Designing a minibinder against a PadR family regulator

This site poses the problem of covering a long, largely nonpolar surface while accommodating the charged side chains and exposed backbone along its edges. The target was a PadR family transcriptional regulator from Thermoplasmata.

Target sequence: MRDRCNCRCGPFSINMIPPGILKPLILKILEQRNMHGYEIMHEISIRTKGLWRPTPGSIYPALSSLVEEGYVQREEQKQGDRQKFVYTLTESGMNAISDLGKFKEEWKSALDSLVNIW

The starting binder, a helical protein of 89 residues: SSLLESMAEEMGSYKEDEFREFFGDEAEEIIEELKRMDSLEDMMRYFARAYKEKLRRRGRRMGEEDFMELLGLAIHFVFYLYLLKKARQ

Structure prediction before any mutation:
């Protein structure tokens, strides 16, 4: 009975979205503006039309990795009695986005090929 | 290190065991063919054909569950091989 729904959320499991896509997606979102981690999660959900709703358990390790790798910087921001981090693209992050154009087109073509097989 | 290397590191060899279990003795040959290809579309097309052919030899036609497994292997392991190749360039 309950084994019918092993999905955690939405129409697709997070496991159907490759982990490697999260980092370039975060960079692309931050190209728009600086954001808190919560805002980034929200933007991913909106831009994927709800197909991917990242959790704090996936987003914050990816952000930490991007900070450690120099693509994103993190600044502490105080709002009243709370602390939040604001994430911003570095110059390296901006340059890395310029490499995504050909990857995007190849990915779209590859996915179309797989969908058309069935 | 490039963004492509960062993406590959995040992926890891996720689903490699499932790939090797499905293809058995043929797994290494298929991996080597995939590594020789330059575009992700070519890799995905080759992989999909190999997957369908393996099912056919087992007397099966591709159903919905088989396609979902093919898709999972493609977007995780085949894509990982692509990222490794591009990161070396």
């Amino acid at each position: 009975m309950r084994d019918r729904c092993n999905c955690r959320c939405g129409p697709f499991s997070i496991n159907m979205i490759p982990p490697g896509i999260l980092k370039p997606l975060i960079l692309k979102i931050l190209e728009q503006r600086n954001m808190h981690g919560y805002e980034i999660m929200h933007e991913i959900s909106i831009r994927t039309k709800g197909l991917w709703r990242p959790t704090p358990g996936s987003i914050y390790p990816a952000l930490s990795s991007l900070v450690e790798e120099g693509y994103v910087q993190r600044e502490e921001q105080k709002q009243g009695d709370r602390q939040k981090f604001v994430y911003t693209l570095t110059e390296s992050g901006m340059n890395a986005i310029s490499d995504l154009g050909k990857f995007k087109e190849e990915w779209k073509s590859a996915l179309d090929s797989l969908v058309n097989i069935w | 290190s490039s963004l492509l290397e960062s993406m590959a590191e995040e992926m890891g060899s996720y689903k490699e065991d499932e790939f090797r279990e499905f293809f058995g003795d043929e797994a290494e040959e298929i991996i080597e063919e995939l590594k020789r290809m330059d575009s992700l579309e070519d890799m995905m097309r080759y992989f999909a054909r190999a997957y369908k052919e393996k099912l056919r030899r087992r007397g099966r036609r591709m159903g919905e569950e088989d396609f979902m497994e093919l898709l999972g292997l493609a977007i995780h392991f085949v894509f990982y091989l692509y990222l490794l190749k591009k990161a070396r360039q």

Nothing was measured in the laboratory; all structures and effects on binding were predicted by a model.

At the start, binder helix 1 lay against target P18 to L27 and reached Y71 and L100. Binder helices 4 and 5 covered target F103 to W118, with helix 5 also meeting the target loop around M16. A script chose the binder mutations, applying each set to the template, meaning the best design so far.

The first design carried L4Y in helix 1, where the leucine had no steady contact with the target. It was predicted to bind more tightly and became the template. The tyrosine lay against target L100 and hydrogen-bonded to its backbone, suggesting that the longer side chain reached surface that leucine had left uncovered.

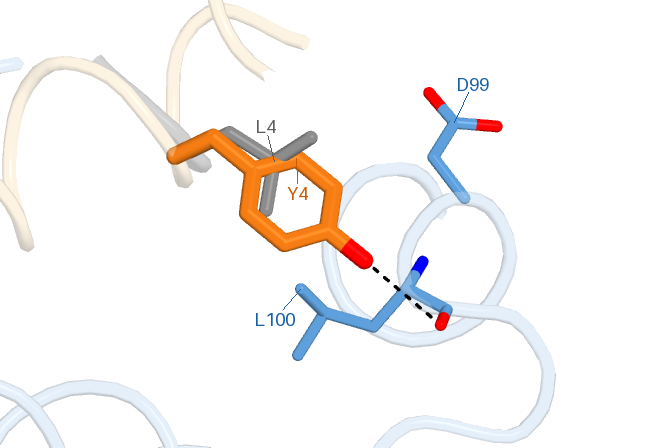
L4Y beside target D99 and L100, with the old side chain gray, the new one orange and target residues blue. In every panel, a dashed line is a polar contact in that particular model; a bond that most other predictions lack is treated as absent in the text.

The next design combined L3F and E9P in helix 1 with M68L in helix 5. Binder L3 had nestled among target L27, Y71, A96 and L100, E9 had sat near the like-charged target E69, and M68 had grazed target M16. Predicted binding went down, and the template stayed. F3 touched more surface but lost the backbone hydrogen bond to target Y71, and binder E10 lost its salt bridge to target K23. The bulkier ring or the helix-breaking proline may have displaced helix 1.

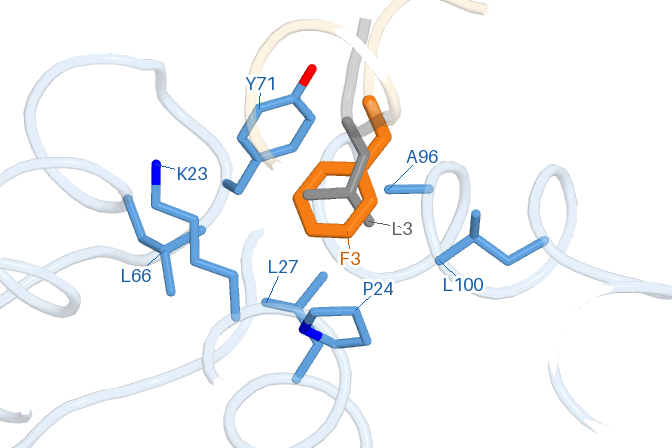
L3F among target K23, P24, L27, L66, Y71, A96 and L100.

E10Y and M11Y replaced the glutamate paired with target K23 and the methionine covering target P18, P19 and G20. Modelled affinity was lower than the template's. Y10 reached target A62 and the backbone of S58, but the salt bridge was gone, and Y11 touched only target P19. The new contacts probably did not repay those losses.

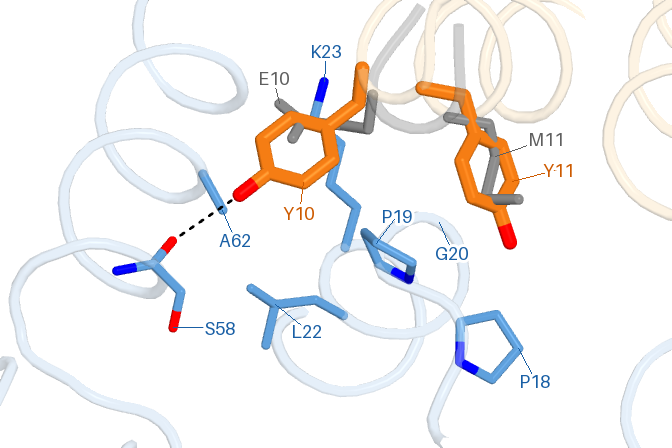
E10Y and M11Y near target P18, P19, G20, K23, S58 and A62.

E10D came with M62F and E69Q. Binder E10 had paired with target K23, loop residue M62 had brushed target W118, and the binder's own E69 had no steady partner. This design was predicted to bind more tightly, and all three mutations entered the template. D10 kept the salt bridge on a shorter side chain, F62 skimmed target I117, Q69 stayed off the interface, and binder L70 gained contact with I117. These small shifts did not reveal which mutation helped.

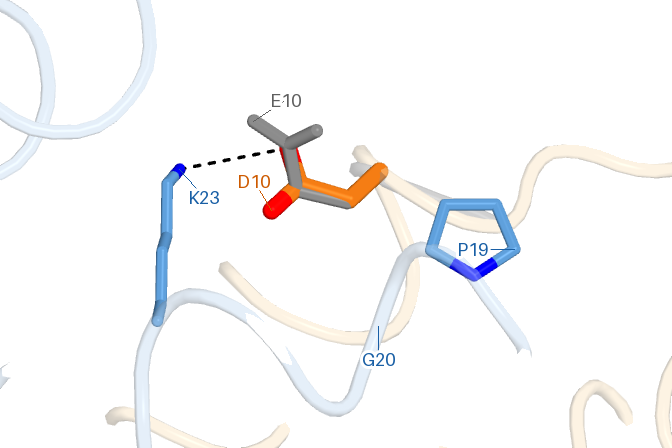
E10D beside target P19, G20 and K23.

Another design joined M7W, D10W and L71K. Binder M7 had rested on target G20, P24 and F103, D10 on target K23, and L71 on target M16 and L114. The model's call was that binding went sharply down. Both tryptophans found contacts, but the salt bridge vanished, binder L3 lost target L27 and Y71, and K71 had no steady partner. Crowding along helix 1 and a charge at a nonpolar position were both plausible causes.

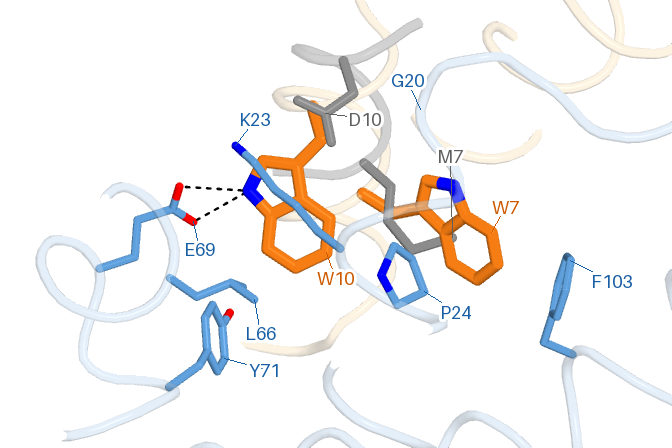
D10W and M7W among target G20, K23, P24, E69, Y71 and F103.

Y14E changed a loop residue with no steady target contact, while L40A shortened a helix 4 leucine lying on target W107 and A110. Computed affinity was higher, and this design became the template. E14 remained off the interface and A40 made only glancing contact, but binder M44 now met target W107, and binder Y4 met target F103. The smaller residue may have let the binder settle differently, though the loop mutation could also have contributed.

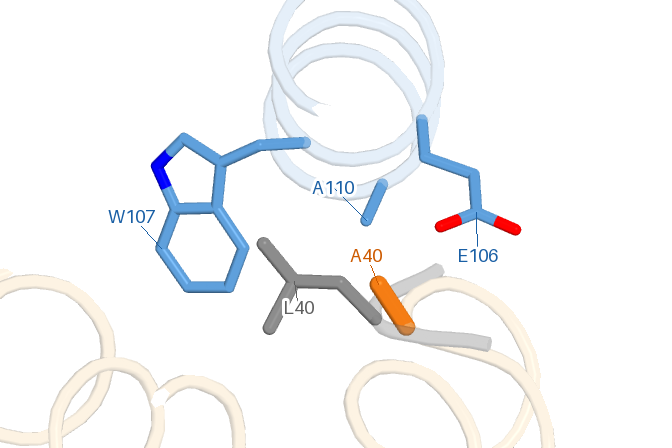
L40A beside target E106, W107 and A110.

E5R reversed the charge of a helix 1 residue that had no lasting contact with the target. The design was predicted to bind about as tightly as the template, which was retained. The arginine found no partner either, so this position probably faced solvent.

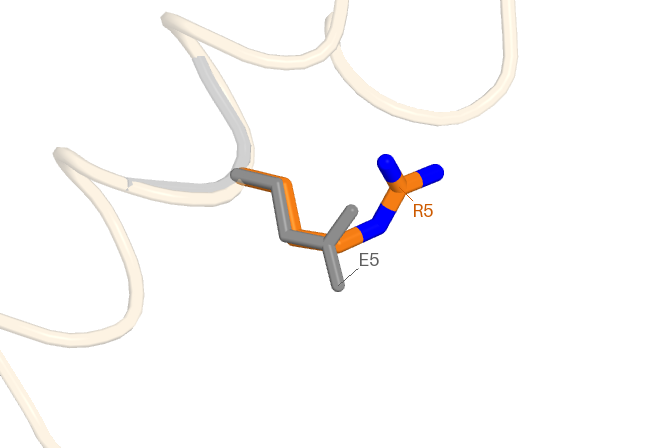
E5R, with no target residue close enough to be drawn.

F79Y added a hydroxyl to the helix 5 phenylalanine seated among target P18, I21, F103 and W107. Predicted binding fell steeply. The tyrosine kept most of those neighbours but lost I21. Because this mutation stood alone, it pointed to a pocket poorly suited to a polar group, which would have to shed water without gaining a hydrogen bond.

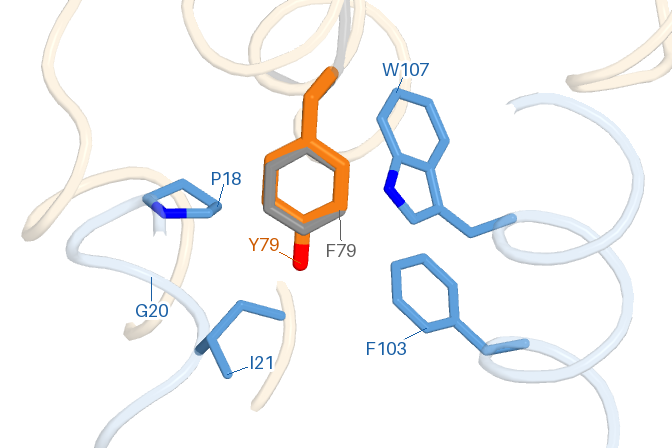
F79Y among target P18, G20, I21, F103 and W107.

L3M and F79L altered the leucine beside target L27, Y71, A96 and L100 and the phenylalanine in the pocket lined by target I21. Expected affinity was lower than the template's. M3 no longer reached target A96, L79 missed I21, and binder K86 lost its salt bridge to target E106. Both replacements were nonpolar, which suggested that shape also mattered at one or both sites.

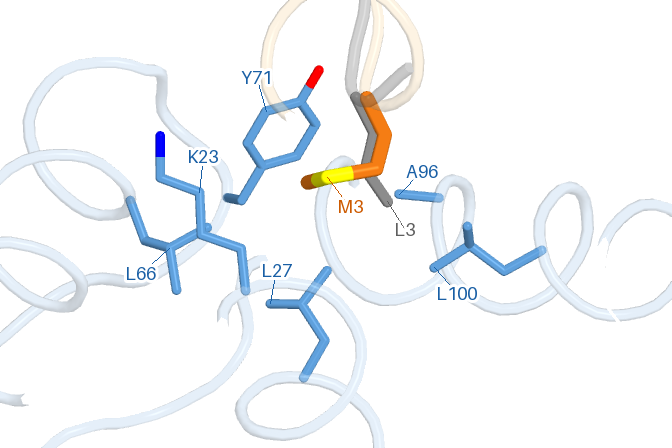
L3M among target K23, L27, L66, Y71, A96 and L100.

G63M, at a loop glycine that had grazed target W118, was paired with F79Y in the pocket of target P18, I21, F103 and W107. The design was predicted to bind far more loosely. M63 still only grazed W118, and this time Y79 kept all its pocket neighbours. The hydroxyl therefore seemed a better explanation for both tyrosine results than losing I21.

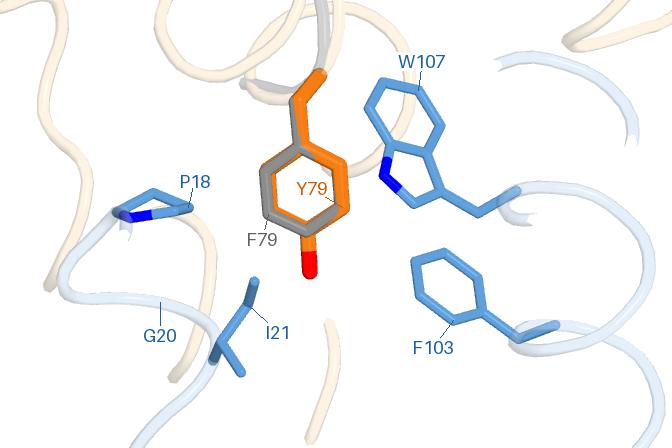
F79Y with target P18, G20, I21, F103 and W107 around it.

L3M was then combined with M11L. Binder L3 had touched target L27, Y71, A96 and L100, and M11 had spanned target P18 to G20. The prediction put binding far down. M3 lost target L27 and A96, while L11 retained only target P18. Thinner packing at both ends of helix 1 was the likely cost.

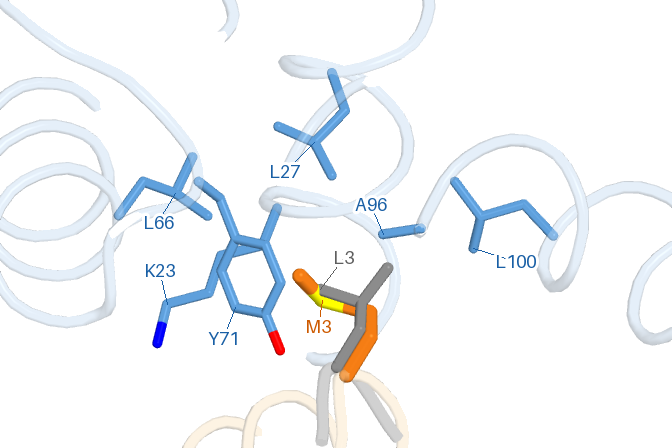
L3M near target L27, Y71, A96 and L100.

Y4S, E14V and E64T came together. Binder Y4 had leaned on target F103, E14 had no steady contact, and E64 had lain against target W118. Modelled affinity was much lower. T64 still touched W118 and V14 remained free, but S4 made no lasting contact. Removing the aromatic ring was the most visible loss, in keeping with the L4Y result, though it was not isolated here.

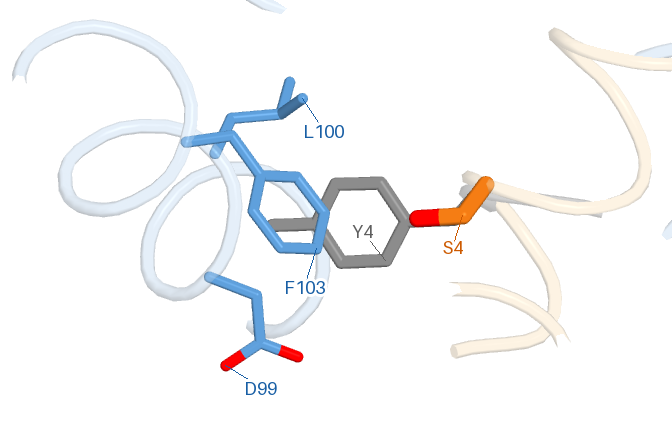
Y4S beside target D99, L100 and F103.

A40R, I75E and F79R followed. Binder A40 had lightly touched target E106, W107 and A110, I75 had covered target M16 and P18, and F79 had filled the neighbouring pocket. This design was predicted to bind far more loosely. It could not be placed reliably on the target, so no new contacts could be read. Burying charges against nonpolar surface was a likely obstacle.

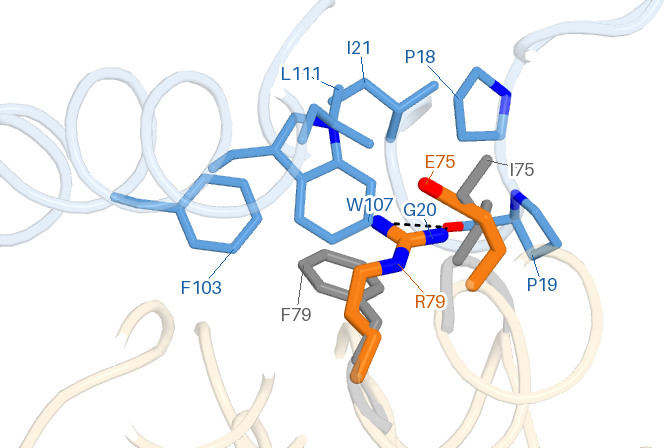
F79R and I75E with target P18, I21, F103, W107 and L111.

Another design carried S1A, F67Y and H76Y. Binder S1 had brushed target Y71, F67 had rested on target V115 and W118, and H76 had hydrogen-bonded to the backbone of target N15. Computed binding went down. A1 had no steady contact, Y67 added hydrogen bonds to the backbone of target L114 and V115, and Y76 kept the N15 bond while touching target P18. The contacts did not explain the decline.

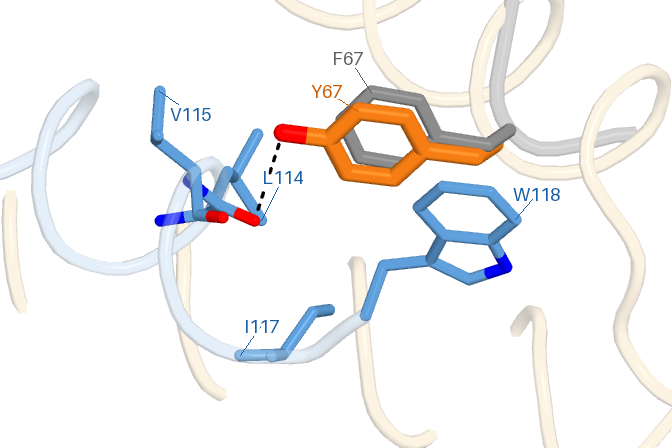
F67Y beside target L114, V115, I117 and W118.

D10E and L71M changed the aspartate paired with target K23 and the leucine on target M16. Predicted affinity was far lower than the template's. E10 kept the salt bridge, M71 traded M16 for target L114, and binder L83 and K86 both left target F103. Helix 5 may have shifted, but either mutation could have been responsible.

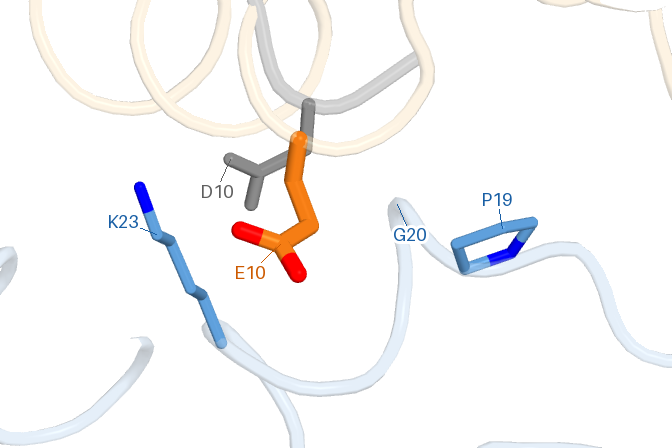
D10E beside target P19, G20 and K23.

D10E was also combined with M44I and E64A. Binder D10 had paired with target K23, M44 had covered target W107, A110 and L114, and E64 had touched target W118. The design was predicted to bind much more loosely. Each new residue kept those partners, yet binder F67 lost target V115, and binder L83 and K86 again left target F103. That repetition hinted that the longer acid altered the binder's seating, although D10E was never tried alone.

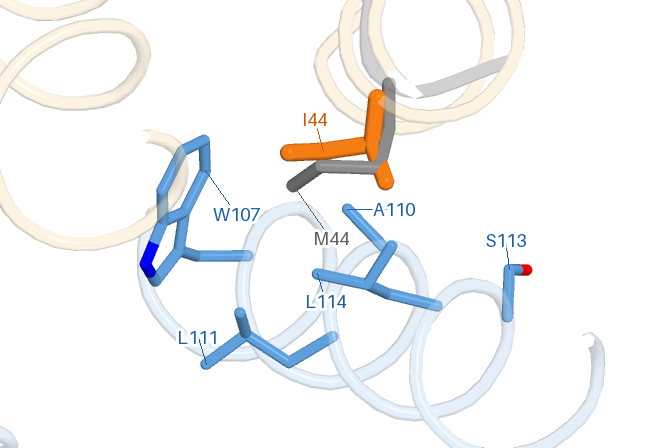
M44I among target W107, A110, L111, S113 and L114.

The best design overall carried L4Y, E10D, Y14E, L40A, M62F and E69Q. It had a confidently modelled interface and was predicted to bind far better than the start.

Final sequence: SSLYESMAEDMGSEKEDEFREFFGDEAEEIIEELKRMDSAEDMMRYFARAYKEKLRRRGRRFGEEDFMQLLGLAIHFVFYLYLLKKARQ

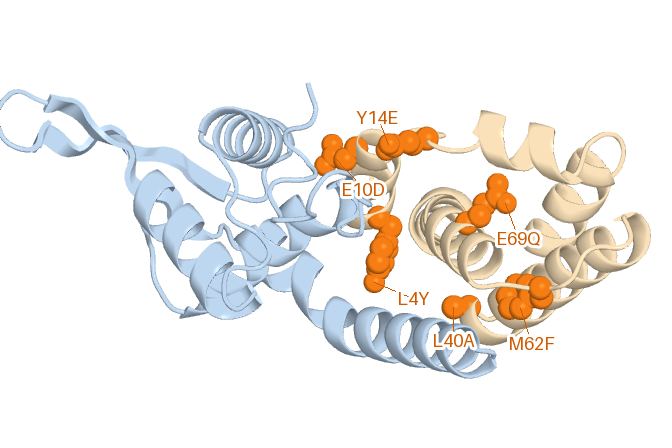
The whole final complex, with the target pale blue, the binder pale orange and side chains that differ from the start as orange spheres.

The predictions favored a closely fitted nonpolar interface with charges paired at its edges. The clearest evidence, from single mutations, supported phenylalanine at binder position 79, among target P18, I21, F103 and W107, and tyrosine at position 4, near target L100 and F103. Combined mutations less directly supported keeping binder L3, M7 and M11 in helix 1, M44 in helix 4, and F67, L71 and I75 in helix 5, while alanine sufficed at position 40. At the edges, the favored design offered an acid at position 10, probably best as aspartate, to target K23, along with H76 to the backbone of target N15, and Y82 and K86 to target E106. The predictions argued against a hydroxyl at position 79, charges on the nonpolar face of helix 5, and proline or further bulky rings in helix 1, even where those rings added contacts.